Student: The target is a bacterial nucleotidyl transferase domain-containing protein.

Target sequence: MKAMVFAAGLGTRLRPLTDELPKALVDIGGVPALELVLRRLAAAGVTGAVVNTHHFHEKIAAFLRSKNNFGLRLELSREEAFPLETGGGLKKAAAFFDDGRPFFAYNADVYSELDLRALYAAHLASGALATLAARERPSARRLVFDQNMNLKGREGESSLPGLRPLAFSGIQVVSPSIFSKMTETGVFSVTGVYLRLAAAGEKIKGFEDVSPFWCDIGDLARLETVRRRAAQTGAVK

Starting nanobody: QVQLVETGGGLVQPGGSLRLSCTASGFIKRAQFLTWYRQAPGKQRELVAVIIRDGNVINYTDSVRGRFTISRDNTKNMVYLQMNSLKPEDTAVYYCNVIDDNSWGQGTQVTVSS

Tutor: Every structure and outcome here comes from computational prediction, and none is measured.

Student: Numbering sequentially along each chain, the first round is I99P in the binder's CDR3. I99 rests against target Y120 and L124, and its backbone hydrogen-bonds to target R101. What does proline do?

Tutor: It is predicted to be severely damaging, with no reliable binding pose. Proline restricts the backbone and removes its amide hydrogen, which may distort the loop.

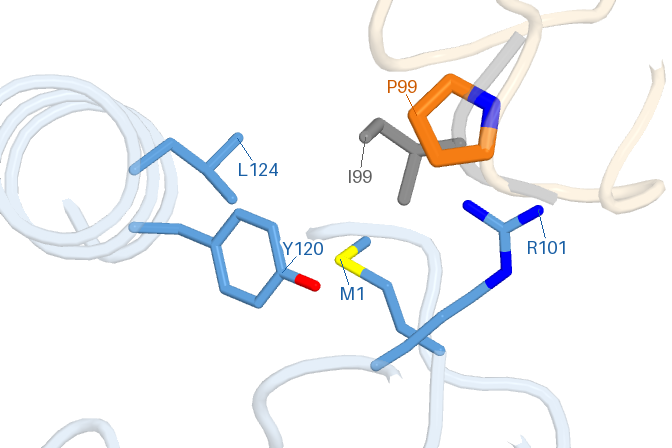
I99P is overlaid on the baseline pose near target M1, R101, Y120 and L124, with the old side chain gray, the new one orange and target residues blue. In every panel, a dashed line is a polar contact in that particular model; the discussion ignores those that don't recur across predictions.

Student: What about F33E/D101W? In CDR1, F33 touches target M1, R117 and Y120, while the backbone of binder D101 hydrogen-bonds to target R101.

Tutor: The pair is predicted to be very damaging, and the binder's placement becomes uncertain. A charge may be a poor substitute for the aromatic ring, but the tryptophan could also be responsible.

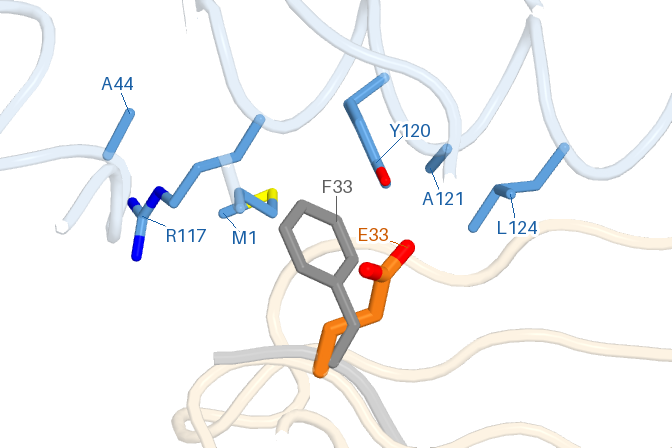
F33E is overlaid on the baseline pose, with target M1, R117 and Y120 among its neighbors.

Student: N56K changes a CDR2 residue that only grazes target R117. Does that matter?

Tutor: Yes, the prediction is strongly damaging. No dependable pose emerges, and so faint an original contact does not explain so large a loss.

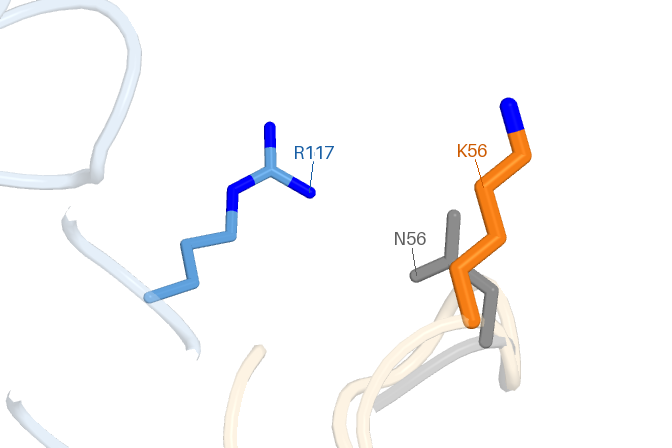
N56K is shown with target R117.

Student: F33M/N56W replaces both the ring lying against target M1, R117 and Y120 and that asparagine near R117. How does it fare?

Tutor: This round is predicted to be highly damaging, leaving no trustworthy pose. Methionine is hydrophobic but may not reproduce the ring's flat surface, though its effect cannot be separated from that of N56W.

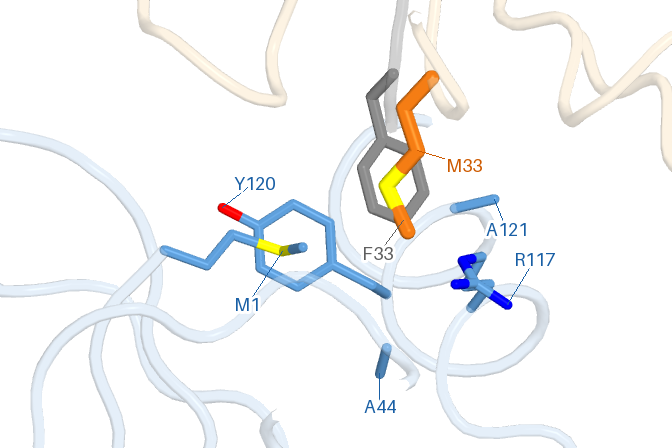
F33M appears among target M1, A44, R117, Y120 and A121.

Student: In CDR2, D54 forms a salt bridge with target R117. What happens with D54M?

Tutor: A heavily damaging effect is predicted, and the binder has no settled position. Methionine cannot pair with arginine's positive charge, so the salt bridge probably helps anchor this loop.

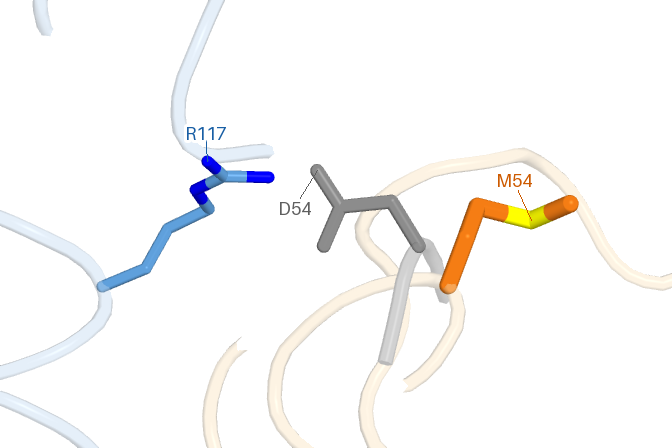
D54M is overlaid on the baseline pose beside target R117.

Student: And N102G, where the binder's CDR3 asparagine hydrogen-bonds to target R101?

Tutor: That is predicted to be damaging, though less so than the preceding mutations. The pose is again uncertain. Glycine removes the side-chain amide and adds flexibility, either of which could unsettle the contact.

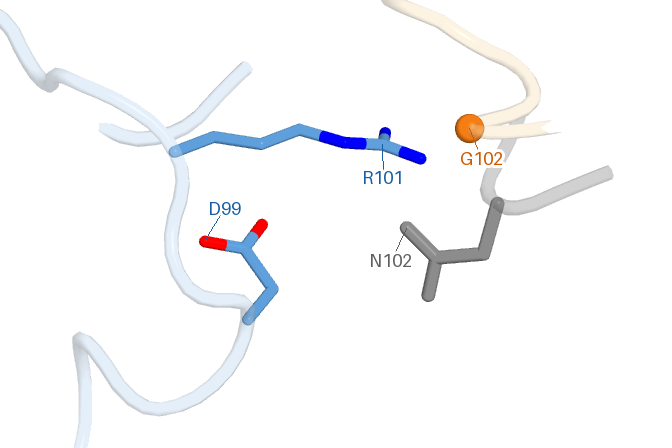
N102G is shown near target D99 and R101.

Student: Q32 in CDR1 lies against target A44 and G45. How does Q32F do?

Tutor: It comes out as very damaging in the prediction, with no clear pose. A rigid ring may fit poorly against these small residues, and it cannot hydrogen-bond to nearby backbone as glutamine can.

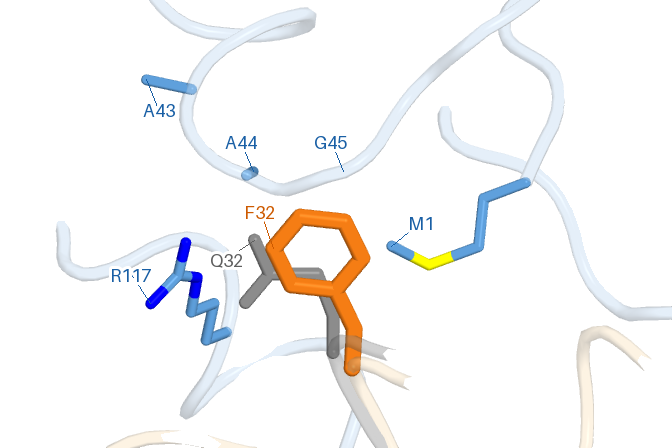
Q32F is shown with target M1, A43, A44, G45 and R117.

Student: V98 in CDR3 has only marginal contact with target R101. What follows from V98R?

Tutor: Arginine is predicted to be severely damaging, and the complex cannot be placed reliably. The contacts offer little explanation, although a long, charged side chain might disturb the base of the binder's loop.

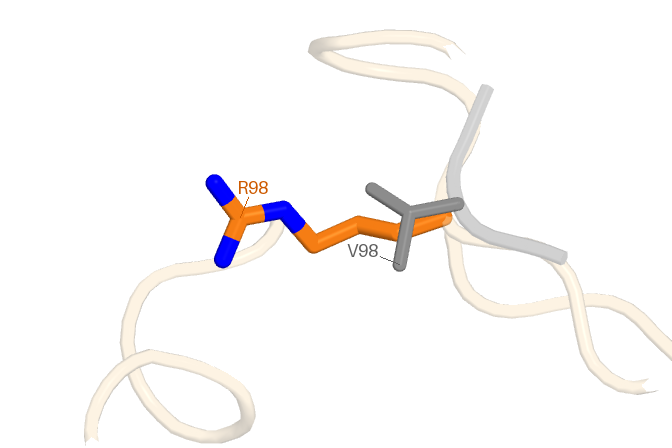
V98R is shown with no target residue close enough to draw.

Student: Q32W/D54Q alters the glutamine against target A44 and G45, along with the aspartate paired with target R117. What is the result?

Tutor: Together they are predicted to be strongly damaging, without a credible pose. Another ring at 32 and another neutral residue at 54 echo the single mutations, so either could account for it.

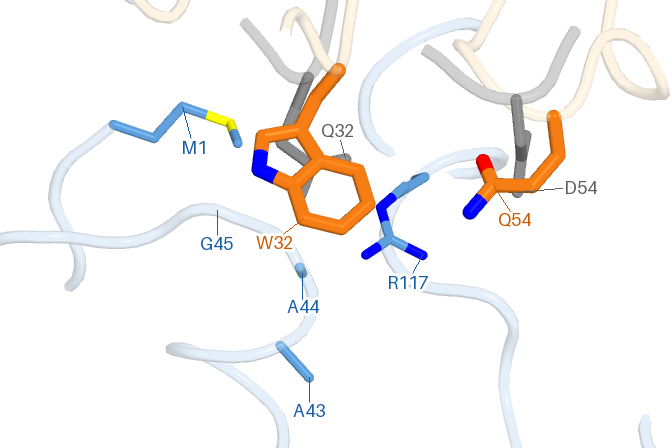
Q32W/D54Q is shown with target M1, A43, A44, G45 and R117.

Student: I52V shortens a CDR2 side chain that leans on target R117. How does it compare?

Tutor: It is predicted to be highly advantageous and becomes the new baseline. V52 still meets R117, and binder V57 now touches that arginine too, while binder Q32 loses contact with target G45. Removing one methyl group may let CDR2 settle more closely around R117.

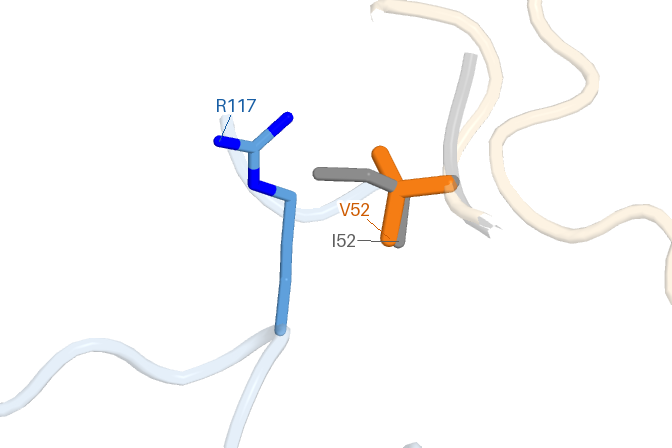
I52V is shown beside target R117.

Student: With I52V carried forward, what does V50T do? This CDR2 valine sits against target A121.

Tutor: The prediction is that it is very damaging, and no firm pose remains. Threonine is about the size of valine, so the likely cost is burying a hydroxyl against a nonpolar patch of the target's helix.

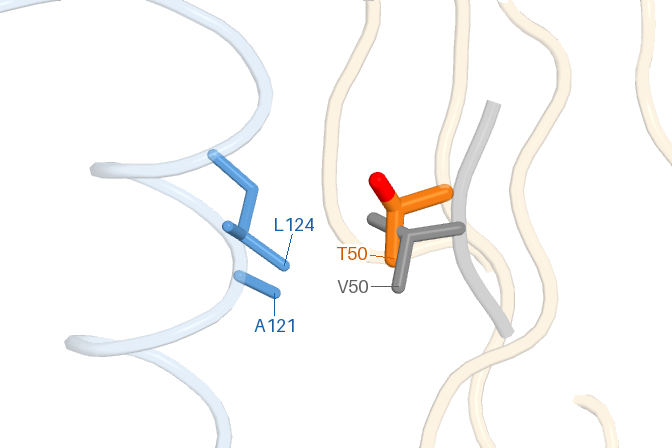
V50T is shown near target A121 and L124.

Student: Next is V57I/I99E. Binder V57 contacts target R117 and A118, while I99 touches target Y120 and L124 and has that backbone hydrogen bond to R101.

Tutor: The combination is predicted to be advantageous, so both join I52V in the baseline. I57 keeps the same partners. E99 still touches L124, loses Y120, and trades the backbone bond for a salt bridge with R101. Binder N102 also gains packing against R101, while binder D100 loses a hydrogen bond to the backbone of target M1. Charge pairing or a fuller fit at 57 could explain the gain, but neither mutation is isolated.

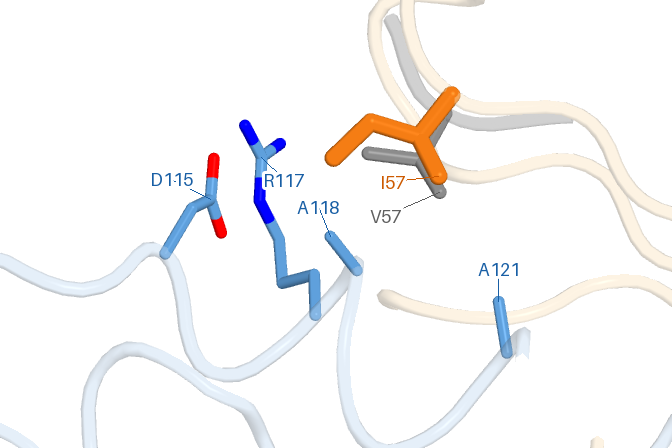
V57I is shown with target D115, R117, A118 and A121.

Student: In this baseline, Q32 touches target A44 and hydrogen-bonds to the backbone of A43, and I57 lies against target R117 and A118. What about Q32Y/I57T?

Tutor: A severely damaging result is predicted. Y32 contacts target G45 and R117 in place of its former partners, and T57 keeps only A118. Losing the hydrogen bond, the hydrophobic contact between 57 and R117, or both could be responsible.

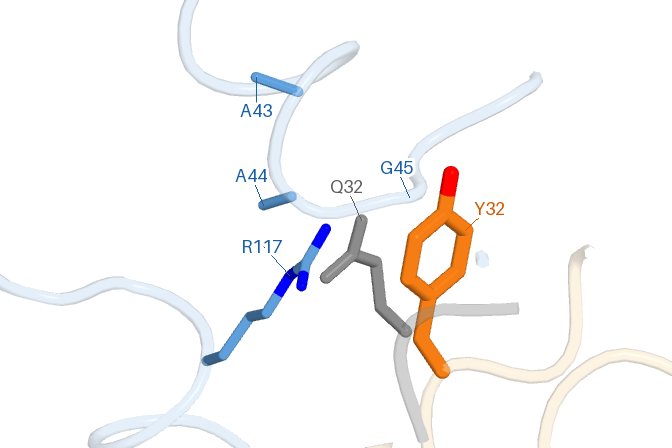
Q32Y is shown with target A43, A44, G45 and R117.

Student: Binder N102 now both hydrogen-bonds to target R101 and rests against it. How does N102D fare?

Tutor: It is predicted to be strongly damaging, even though D102 forms a salt bridge with R101. Binder D101 gains a backbone hydrogen bond to that arginine, while binder Q32 loses its bond to target A43. Perhaps another acid beside E99, D100 and D101 crowds too much negative charge into the loop and shifts the fit.

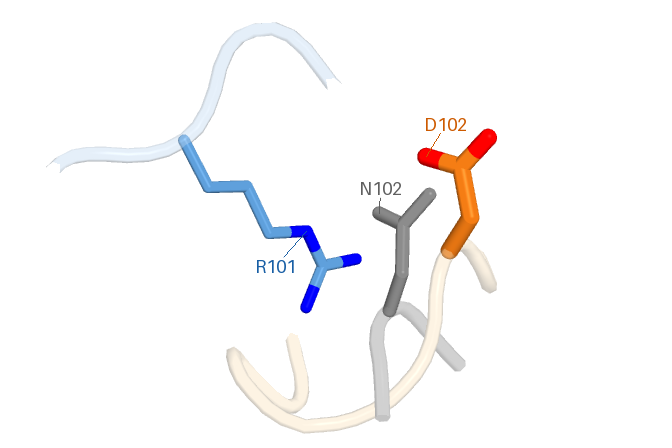
N102D is shown beside target R101.

Student: N56R returns to the binder asparagine that just brushes target R117. What happens?

Tutor: Arginine is predicted to be tolerated, with essentially no change, so the baseline keeps N56. R56 makes no persistent target contact. Positive charge alone therefore seems unable to explain the N56K result, although that mutation was made on a different baseline.

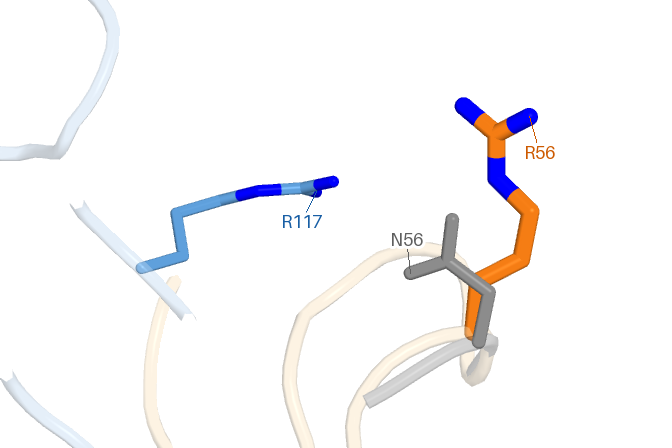
N56R is shown with target R117.

Student: What about I57E/N97D? I57 contacts target R117 and A118, and N97 in CDR3 hydrogen-bonds to target R101.

Tutor: This pair is predicted to be highly damaging, and the pose becomes unreliable. Glutamate may sacrifice hydrophobic packing at 57, or aspartate may overload an already acidic CDR3. Their effects cannot be separated.

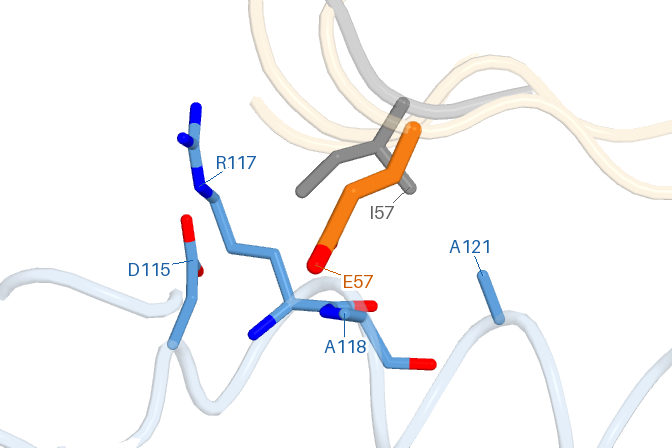
I57E is overlaid on the baseline pose near target D115, R117, A118 and A121.

Student: Which design is best overall?

Tutor: The one carrying I52V/V57I/I99E. That set is predicted to be strongly advantageous relative to the start, with a confidently modelled interface.

Final sequence: QVQLVETGGGLVQPGGSLRLSCTASGFIKRAQFLTWYRQAPGKQRELVAVIVRDGNIINYTDSVRGRFTISRDNTKNMVYLQMNSLKPEDTAVYYCNVEDDNSWGQGTQVTVSS

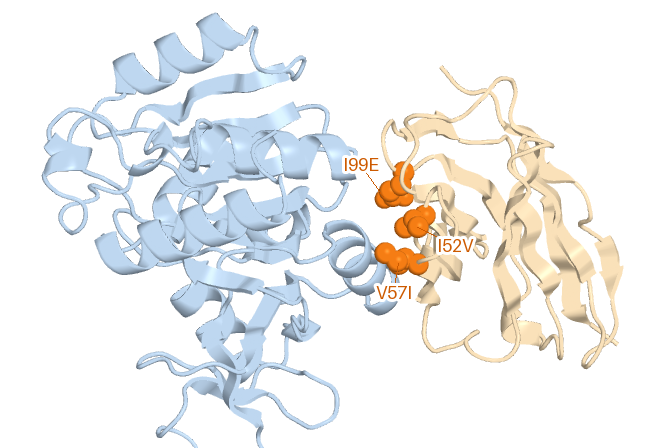
The whole final complex shows the target in pale blue and the binder in pale orange, with the I52V/V57I/I99E side chains as orange spheres.

Student: So what does this target want from a binder?

Tutor: The predictions favor a largely hydrophobic surface along the target helix from R117 to A125. Binder F33 supplies a ring against R117, Y120 and nearby M1. Framework L47 meets L124 and A125, V50 meets A121 and L124, and binder N59 lies against A121 and A125. Around target R117, the preferred arrangement is a compact valine at 52, an acid at 54 and a branched hydrophobic residue at 57.

At target R101, the predictions favor a salt bridge from E99 flanked by neutral amides at 97 and 102. Binder Q32 and D100 add hydrogen bonds to the target backbone at A43 and M1. The preferences at 33, 57 and 97, and for glutamate at 99, are less certain because they rest on paired mutations.

The predictions argue against aromatic residues at 32, a hydroxyl at 50, losing the charge at 54, lysine at 56, arginine at 98, proline at 99, and glycine or aspartate at 102. A nearby target arginine is not reason enough to add an acid, since even a new salt bridge can accompany much weaker predicted binding.